# Minibinder against an RHS repeat domain-containing protein from Chitinimonas sp. DQS-5

The target is an RHS repeat domain-containing protein from Chitinimonas sp. DQS-5; the chain shown may be a single domain of it.

Target sequence: MVNGKTITFGYDPLGQRVSKTSDGKTTRFAYDSEGHLIGEYDADGKARQEIVWLGDLPVALFTYEAGKLKDSFAIHTDHLGTPRELTRQGNTVVWRWEGEPFGNSLPNEDVDGDGQKVSFNLRFPGQYHDSETGRFYNYFRDYNPATGRYVQSDPIGLAGGG

Starting binder, 93 residues: DRKRRAREAYREIVNTYIRKYQRVELDSEETQVVLNLLVQAGETAVERGASLRELRRAQRVLRERNPDADQEFLDELFADLLREFRKAQRAAQ

This is the structural model for those sequences.
Amino acid sequence: MVNGKTITFGYDPLGQRVSKTSDGKTTRFAYDSEGHLIGEYDADGKARQEIVWLGDLPVALFTYEAGKLKDSFAIHTDHLGTPRELTRQGNTVVWRWEGEPFGNSLPNEDVDGDGQKVSFNLRFPGQYHDSETGRFYNYFRDYNPATGRYVQSDPIGLAGGG
Amino acid sequence: DRKRRAREAYREIVNTYIRKYQRVELDSEETQVVLNLLVQAGETAVERGASLRELRRAQRVLRERNPDADQEFLDELFADLLREFRKAQRAAQ
Repeated sequence: MVNGKTITFGYDPLGQRVSKTSDGKTTRFAYDSEGHLIGEYDADGKARQEIVWLGDLPVALFTYEAGKLKDSFAIHTDHLGTPRELTRQGNTVVWRWEGEPFGNSLPNEDVDGDGQKVSFNLRFPGQYHDSETGRFYNYFRDYNPATGRYVQSDPIGLAGGG
Repeated sequence: DRKRRAREAYREIVNTYIRKYQRVELDSEETQVVLNLLVQAGETAVERGASLRELRRAQRVLRERNPDADQEFLDELFADLLREFRKAQRAAQ
């Protein structure tokens, strides 16, 4: 329980977070073979969001409603690979985050002022922001061949040429 | 600077091509979404030095996530855009 809310997290046998449940709402997480978060799904496995990766850079976001595609966005990252803006077709900015590493500032989810909020939870490379708690889950994990398990990695360590 | 000029050349060729297809494909919003995102992924790949393998993987995922887009059309276009990407990479070297 965090901030008076009940939150439950699910992990796979290798220690990677595959679900969270808050106030009866379950989100399931999927990852590609390199540990990138590729999607969020409801309890029934219907997509809510899916992310397209170009190497270690997120480049596109698809959003869904009731399992049907609703919107698509390009993701624009800074020199560290941190998402800073999402644009709709035609280059209209709809989401912007100007926060610092590990900071708790919130994005502007309606930059174009049309009343349509855009939710996007990736921050610094390897960070996922849990809006329910204001905390971050580090989904970039280094594989440990000695244990056969992924280990939580420091996001700065993965992007850490900075 | 050579890398920047190559990126700009790639973007101009592909954007002109995309504008042409948007006029012809106005009734296929899903296909236009994939085209627009593909252009941006390719520009990012040139700018950040991504590999051809990484770009092809992104192209595959974009197609898989948009099954209602015209897949035969996208196959032809993907081949053309990969050729343009290779040209842009060579110009950036």

Every structure and every binding outcome on this page is computed; no measured affinity stands behind any of them.

## 1. Trial 1: Q40I/R65A

Two swaps go in together. The binder's Q40, on helix 2, makes only slight contact with target residues A74, H76 and N91. Its R65, on helix 3, lies against target E50 and F62 and forms a salt bridge with E50. Q40I puts a greasy, branched side chain in place of a polar one, and R65A cuts a long charged side chain back to a methyl group.

The double variant is much less likely to bind, by the model, and the working design stays as it is. The model no longer places the binder with confidence, so no new contacts can be read. Losing the positive charge opposite E50 probably hurts, but the trial can't separate that from the effect of Q40I.

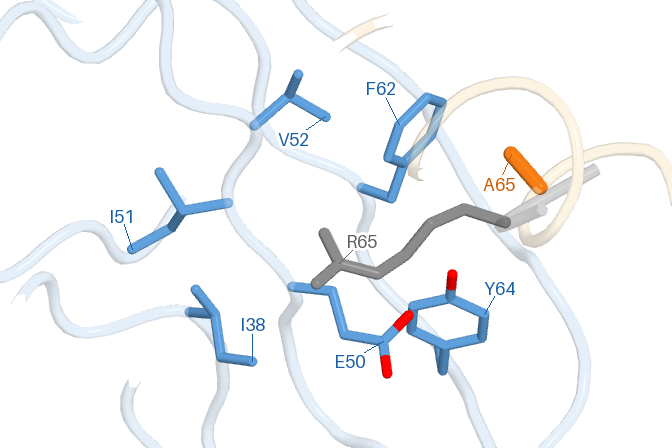
Close-up of R65A, laid onto the earlier design's pose, with the old side chain in gray, the new one in orange and target residues including E50, V52 and F62 in blue. These views use one predicted model apiece and draw its polar contacts as dashes; a bond that most other predictions lack is treated as absent in the text.

## 2. Trial 2: A45S

The binder's A45 sits on helix 2 with its small methyl group against target L54. The swap to serine adds a single hydroxyl and hardly changes the size.

Predicted affinity falls a long way, and A45 is kept. The model loses its confident placement here too. A likely reason is polarity: a hydroxyl gains little beside a leucine and pays a price for leaving water.

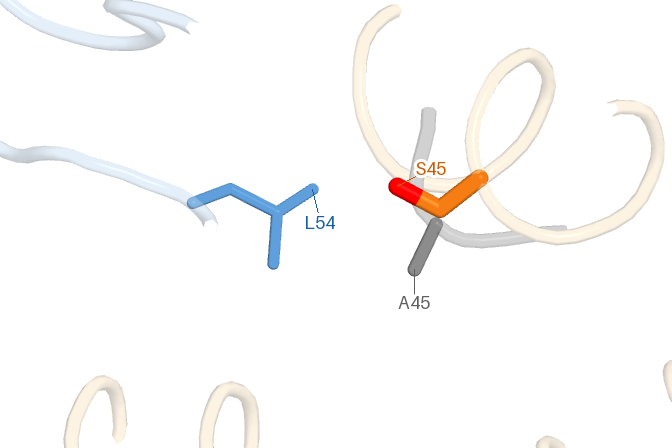
Close-up of A45S, laid onto the earlier design's pose, with target L54.

## 3. Trial 3: A58I

On helix 3, the binder's A58 lightly touches target V52, W53 and L54. Isoleucine is also nonpolar but much bulkier, so the swap tests whether more greasy surface is welcome at this spot.

By the model, the variant is much less likely to bind, and alanine remains in the working design. There is no trustworthy pose from which to read new contacts. The nature of the side chain suits its neighbors, so size is the likelier problem: the helix may sit too close to the target for a bigger group.

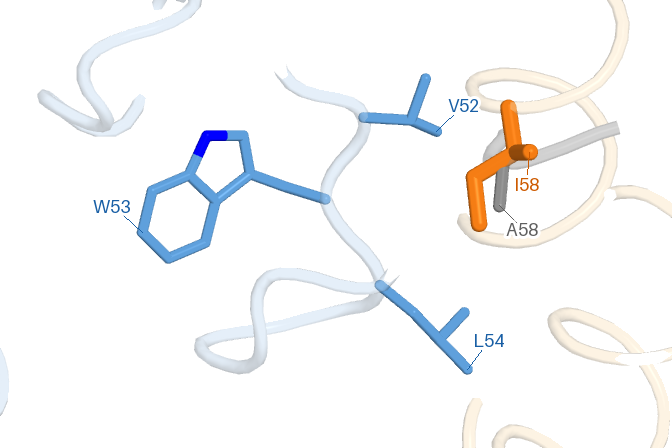
Close-up of A58I, with target V52, W53 and L54.

## 4. Trial 4: L55F

The binder's L55, on helix 3, rests against target L54, one leucine on another. L55F keeps the position hydrophobic but replaces a flexible side chain with a larger, flat aromatic ring.

The result is a large drop in predicted affinity, and the swap is not carried forward. The placement becomes uncertain, leaving no contacts to compare. The ring probably fits poorly in a space that leucine already fills.

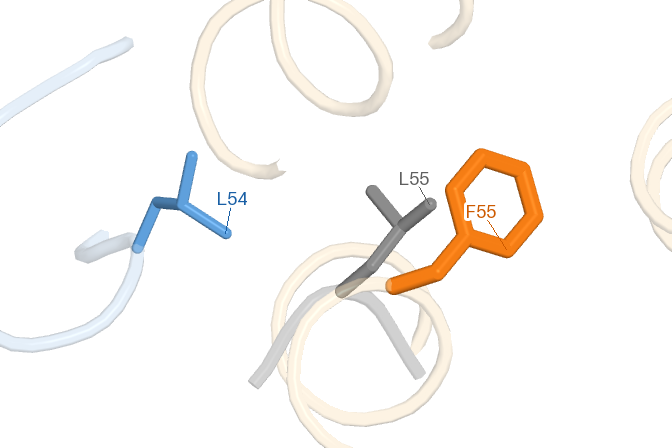
Close-up of L55F, laid onto the earlier design's pose, with target L54.

## 5. Trial 5: N36S

The binder's N36 is on helix 2, at the edge of the interface, where it has a slight contact with target Q89. Serine is also polar, but it is shorter and lacks the amide group.

This variant is far less likely to bind, by the model, so N36 stays. Its pose is not confident either. The shorter side chain may no longer reach Q89, though so slight a contact doesn't really account for so large a fall.

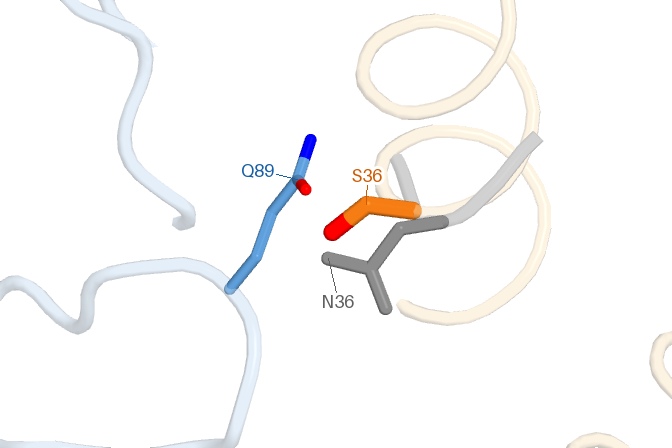
Close-up of N36S, with target Q89.

## 6. Trial 6: L37V/A58Y

The binder's L37, on helix 2, lies against target A60, F62 and A74, a hydrophobic patch. Its A58, on helix 3, has the light contacts with V52, W53 and L54 described in trial 3. L37V trims one side chain slightly, while A58Y puts a large aromatic ring with a hydroxyl where there was only a methyl group.

Together the swaps make binding much less likely, by the model, and neither is adopted. No confident pose comes back to show where the new side chains go. The bulk of the tyrosine is a plausible cause, in line with A58I, but the share due to L37V is unknown.

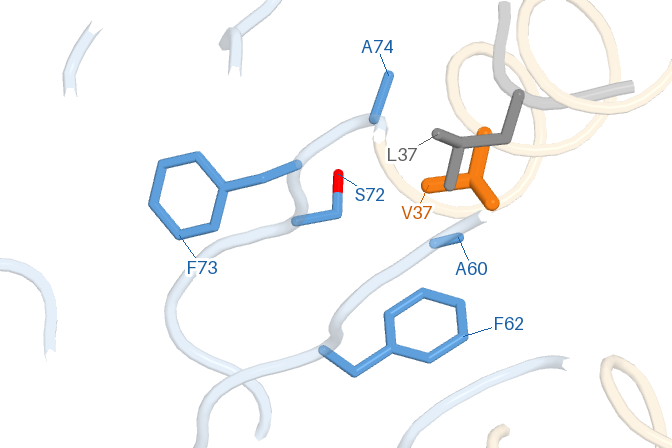
Close-up of L37V, with target A60, F62, S72, F73 and A74.

## 7. Trial 7: V61T

The binder's V61 is on helix 3, against target V52. Threonine has nearly the same shape as valine, with a hydroxyl in place of one methyl group, so the swap changes polarity far more than size.

Predicted affinity rises by a large margin, and V61T joins the working design. T61 still rests against V52, much as the valine did. Keeping the shape probably preserves that contact, but nothing in the contacts explains the size of the gain.

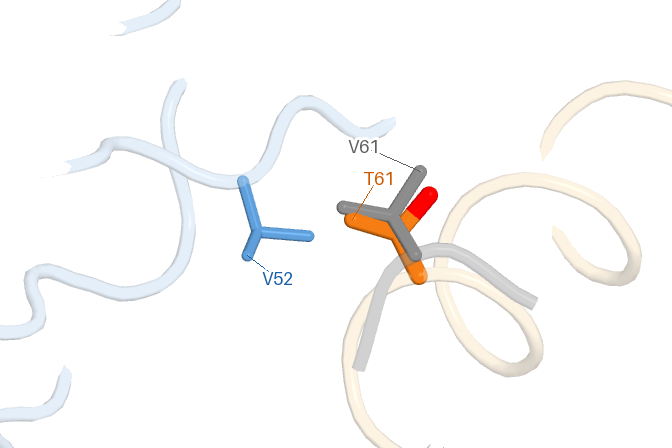
Close-up of V61T, with target V52.

## 8. Trial 8: A41I/F78Y

The binder's A41, on helix 2, has only a slight contact with target L54. Its F78, on helix 4, has no steady contact with the target. A41I enlarges a nonpolar side chain at the interface; F78Y adds a hydroxyl to a ring away from it.

The prediction hardly moves, and the working design is left alone. I41 now lies against target V59, while the binder's N36 and Q40 settle more firmly against target Q89 and A74. In exchange, the binder's L62 loses its contact with V52. These gains and losses may simply offset each other.

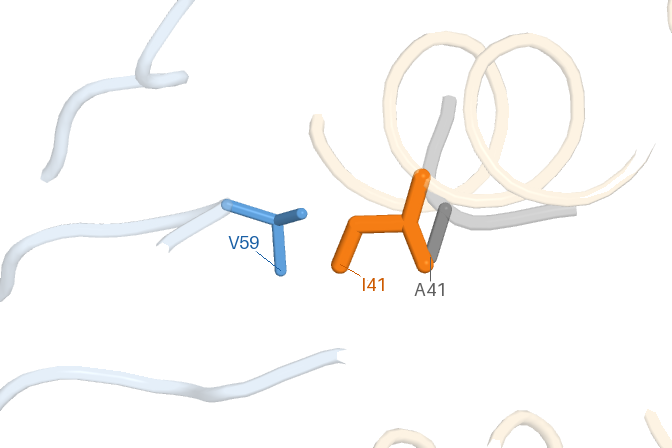
Close-up of A41I, with target V59.

## 9. Trial 9: Y21H/A41I

A41I comes up again, this time with Y21H. The binder's Y21, on helix 1, has no steady contact with the target, and histidine is a smaller, more polar ring. A41 starts from the same slight contact with target L54.

Binding comes out about as likely as before, by the model, and neither swap is kept. I41 again reaches target V59. The binder's N36 now both touches and hydrogen bonds with Q89, and Q40 lies against A74. Why these extra contacts bring no predicted benefit is not clear from the pose.

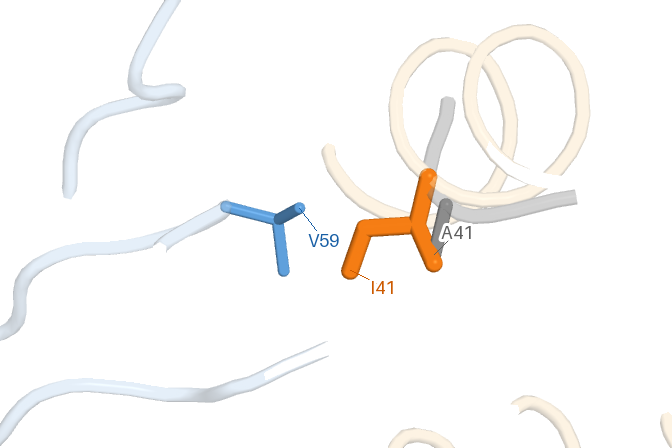
Close-up of A41I, with target V59.

## 10. Trial 10: Q32L/A58D

The binder's Q32, on helix 2, has a slight contact with target Q89. Its A58, on helix 3, now rests more firmly against target L54 than in the starting design. Q32L trades a polar side chain for a greasy one, and A58D brings a negative charge up to a leucine.

Predicted affinity falls sharply, and the working design carries on without either swap. The binder takes up a different pose, in which neither L32 nor D58 keeps a steady contact with the target. A buried charge beside L54 would be costly, which may be why the original pose is abandoned, but Q32L could contribute as well.

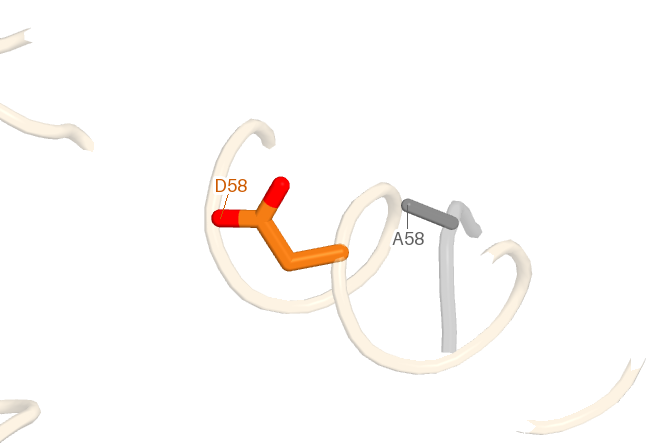
Close-up of A58D, with the old binder laid onto the new pose; no target residue is close enough to be drawn.

## 11. Trial 11: A45E/E54Q

The binder's A45, on helix 2, sits against target L54, and its E54, on helix 3, against target G55. A45E installs a long, charged side chain in place of a methyl group. E54Q keeps the length of the side chain but removes its charge.

By the model, the pair is much less likely to bind, and both original residues stay. The confident placement disappears, so the contacts can't be followed. A charge against L54 is the more obvious liability, consistent with the poor result for the milder A45S, yet E54Q can't be cleared.

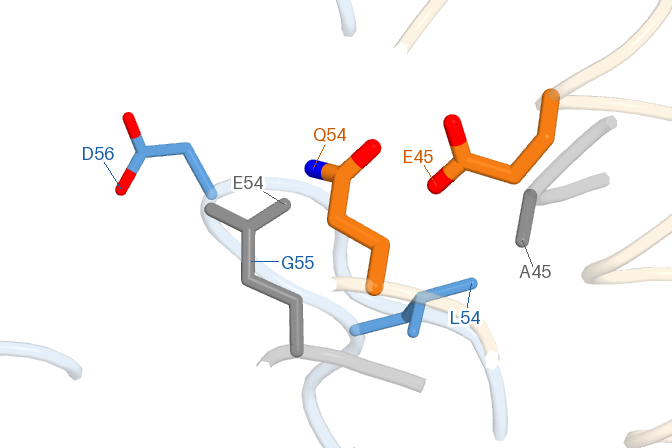
Close-up of A45E and E54Q, with target L54, G55 and D56.

## 12. Trial 12: T44F

The binder's T44 is on helix 2, next to A45, and also lies against target L54. Phenylalanine would offer that leucine a much larger hydrophobic surface, but it also needs much more room.

The swap brings a large fall in predicted affinity, and T44 is retained. The model can't settle on a pose for the variant. As phenylalanine should be chemically at ease beside leucine, crowding is the likelier explanation.

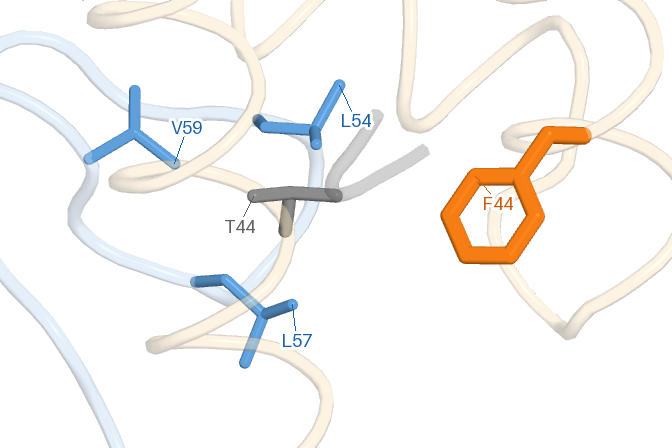
Close-up of T44F, laid onto the earlier design's pose, with target L54, L57 and V59.

## 13. Trial 13: V24P/V33S

The binder's V24 lies in the loop before helix 2 and has no steady contact with the target. Its V33, on helix 2, only lightly touches target S72 and Q89. V24P introduces a residue that stiffens the chain, and V33S puts a small polar side chain beside two polar target residues.

This version is more likely to bind, by the model, a plain improvement, and both swaps enter the working design. S33 hydrogen bonds with S72, and its backbone does so with Q89. The binder's R48 gives up its bond to the backbone of T77. Matching polar with polar at position 33 probably helps, though the trial doesn't show how much is owed to V24P.

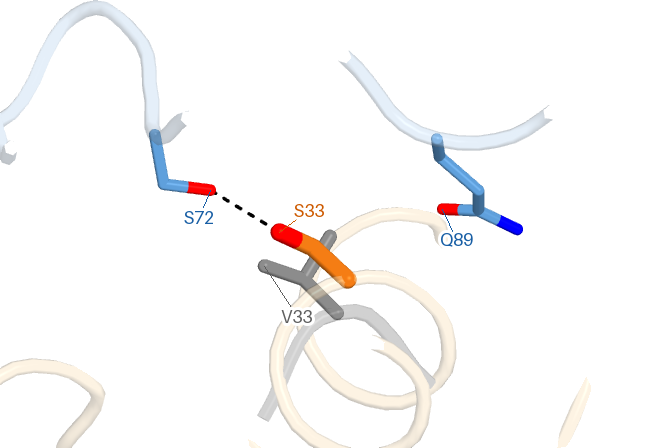
Close-up of V33S, with target S72 and Q89.

## 14. Trial 14: R48Q/R65V

Both swaps remove an arginine. The binder's R48, on helix 2, lies against target L57 and hydrogen bonds with T77 and with the backbone of D78. R65, on helix 3, lies against target E50 and F62 and holds its salt bridge with E50. Glutamine is shorter and uncharged; valine is small and nonpolar.

Predicted affinity drops heavily, and both arginines stay. No reliable pose is left to show what Q48 and V65 do. Loss of the charge pairing with E50 is a likely factor, as it was for R65A, but each time another swap came with it.

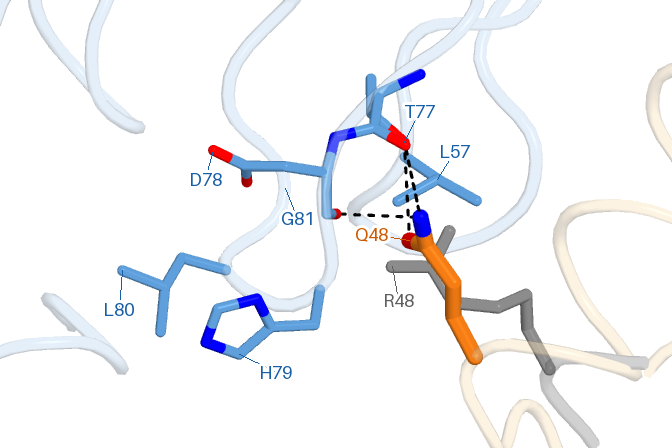
Close-up of R48Q, with target L57, T77, D78, H79, L80 and G81.

## 15. Trial 15: A58M

Position 58 on helix 3 is tested once more, on its own. The binder's A58 rests against target L54. Methionine is nonpolar like isoleucine, but unbranched and more flexible, so it might find a way to fit.

It proves much less likely to bind, by the model, and alanine holds its place. This time there is a pose to read: M58 touches both L54 and V59, but the binder's A45 loses its contact with L54 and R48 its hydrogen bond with T77. The longer side chain seems to win its own contacts at its neighbors' expense.

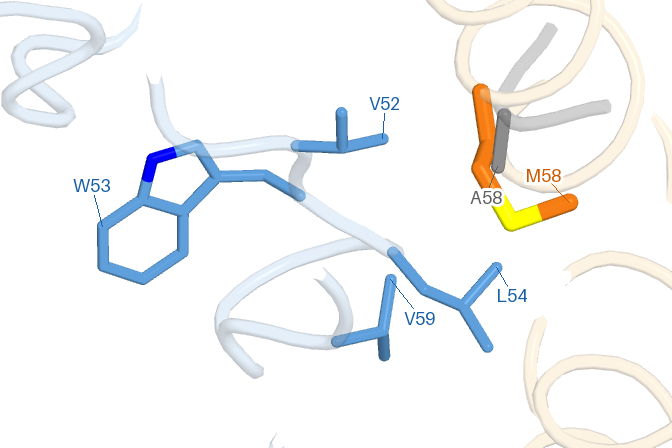
Close-up of A58M, with target V52, W53, L54 and V59.

## 16. Trial 16: E54K

The binder's E54, on helix 3, lies against target G55. Lysine is similarly long but carries the opposite charge, so this swap tests charge more than reach.

Predicted affinity falls a long way, and E54 remains. K54 still lies against G55, so the listed contact survives. The reversed charge may be unwelcome in this part of the interface, but the contacts don't show why the penalty is so large.

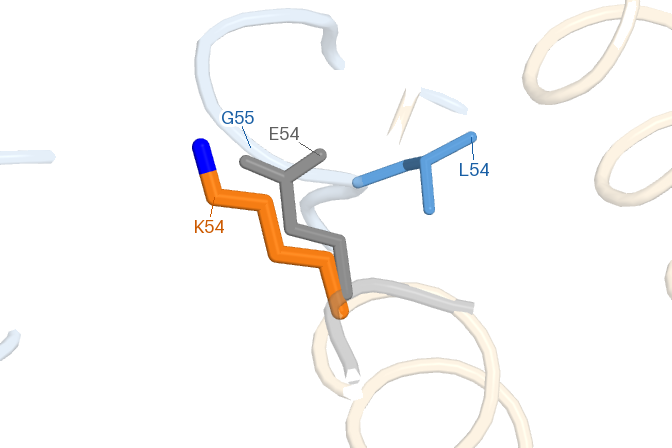
Close-up of E54K, with target L54 and G55.

## 17. Trial 17: E29V/A50G

The binder's E29, on helix 2, grazes target Q89. Its A50, in the loop between helices 2 and 3, sits against target L54. E29V replaces a charged side chain with a greasy one, and A50G removes the only side-chain carbon at position 50.

The pair is far less likely to bind, by the model, and the working design is unchanged. V29 still only grazes Q89, and the binder's Q32 gains a hydrogen bond with that same residue, but G50 has no steady contact. The lost packing against L54 probably matters, with E29V an unresolved second suspect.

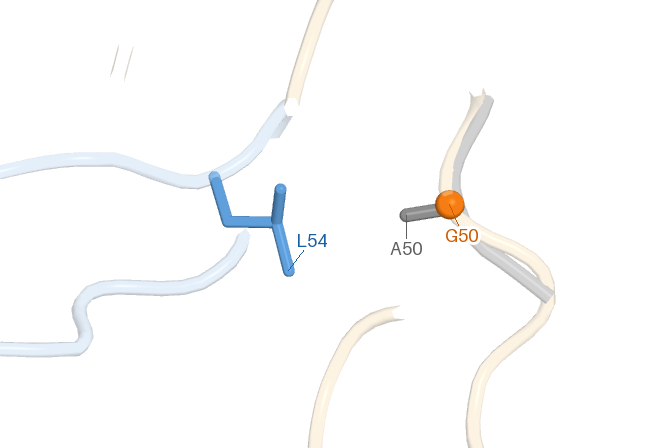
Close-up of A50G, with target L54.

## 18. Trial 18: L37Q

The binder's L37, on helix 2, still lies against target A60, F62 and A74. Glutamine is about as long as leucine but ends in a polar amide, so the swap mostly tests whether this patch needs a greasy partner.

A large drop in predicted affinity follows, and L37 stays. The model has no confident pose to offer for the variant. A polar amide probably makes a poor partner for a patch of alanine and phenylalanine.

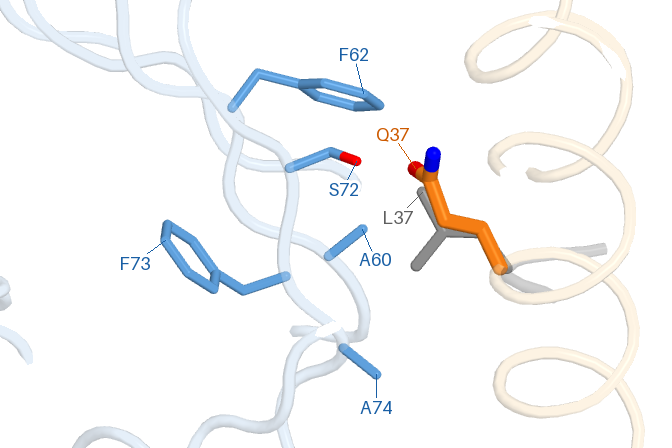
Close-up of L37Q, laid onto the earlier design's pose, with target A60, F62, S72, F73 and A74.

## The overall best

The best design is the one from trial 13, which carries V24P, V33S and V61T. By the model, it is much more likely to bind than the starting design, and its predicted interface is confident.

Final binder: DRKRRAREAYREIVNTYIRKYQRPELDSEETQSVLNLLVQAGETAVERGASLRELRRAQRTLRERNPDADQEFLDELFADLLREFRKAQRAAQ

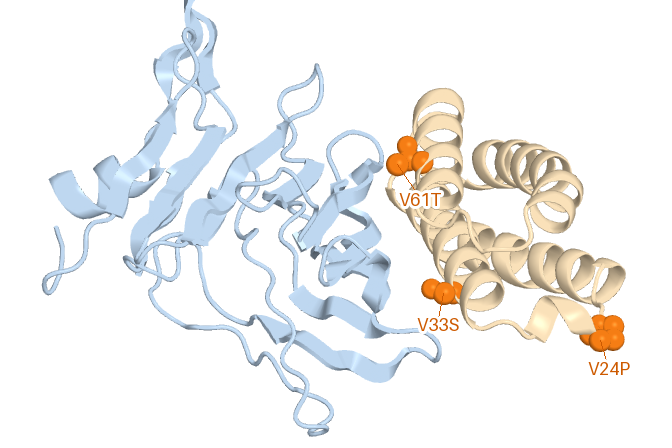
The whole final complex, with the target in pale blue, the binder in pale orange and the side chains that differ from the start as orange spheres.

## What this target wants from a binder

The predictions favor a close, mostly nonpolar fit around target L54. The binder's T44, A45, A50, L55 and A58 all meet it, and they do best left at their present size and character. At position 58, isoleucine and methionine each fail alone, and tyrosine and aspartate fail in company, so alanine is the safe choice. At position 45, even serine is costly. Larger aromatic rings at 44 and 55 are best avoided.

Beside this, target A60, F62 and A74 call for a greasy side chain, which L37 supplies; glutamine there is predicted to be poor, while valine was tried only alongside A58Y. Target V52 accepts threonine at position 61, the one swap that brings a large predicted gain by itself.

At the polar edge, serine at 33 suits target S72 and Q89, with the reservation that it arrived with V24P. N36 is worth keeping, even though its contact is slight. Charge matters too: R65 faces target E50, and R48 bonds with T77 and D78. Both arginines look valuable, but neither was tested alone. E54 should not become lysine, for reasons the contacts leave open. Filling out position 41 with isoleucine reaches target V59 without any predicted benefit in either pairing tried.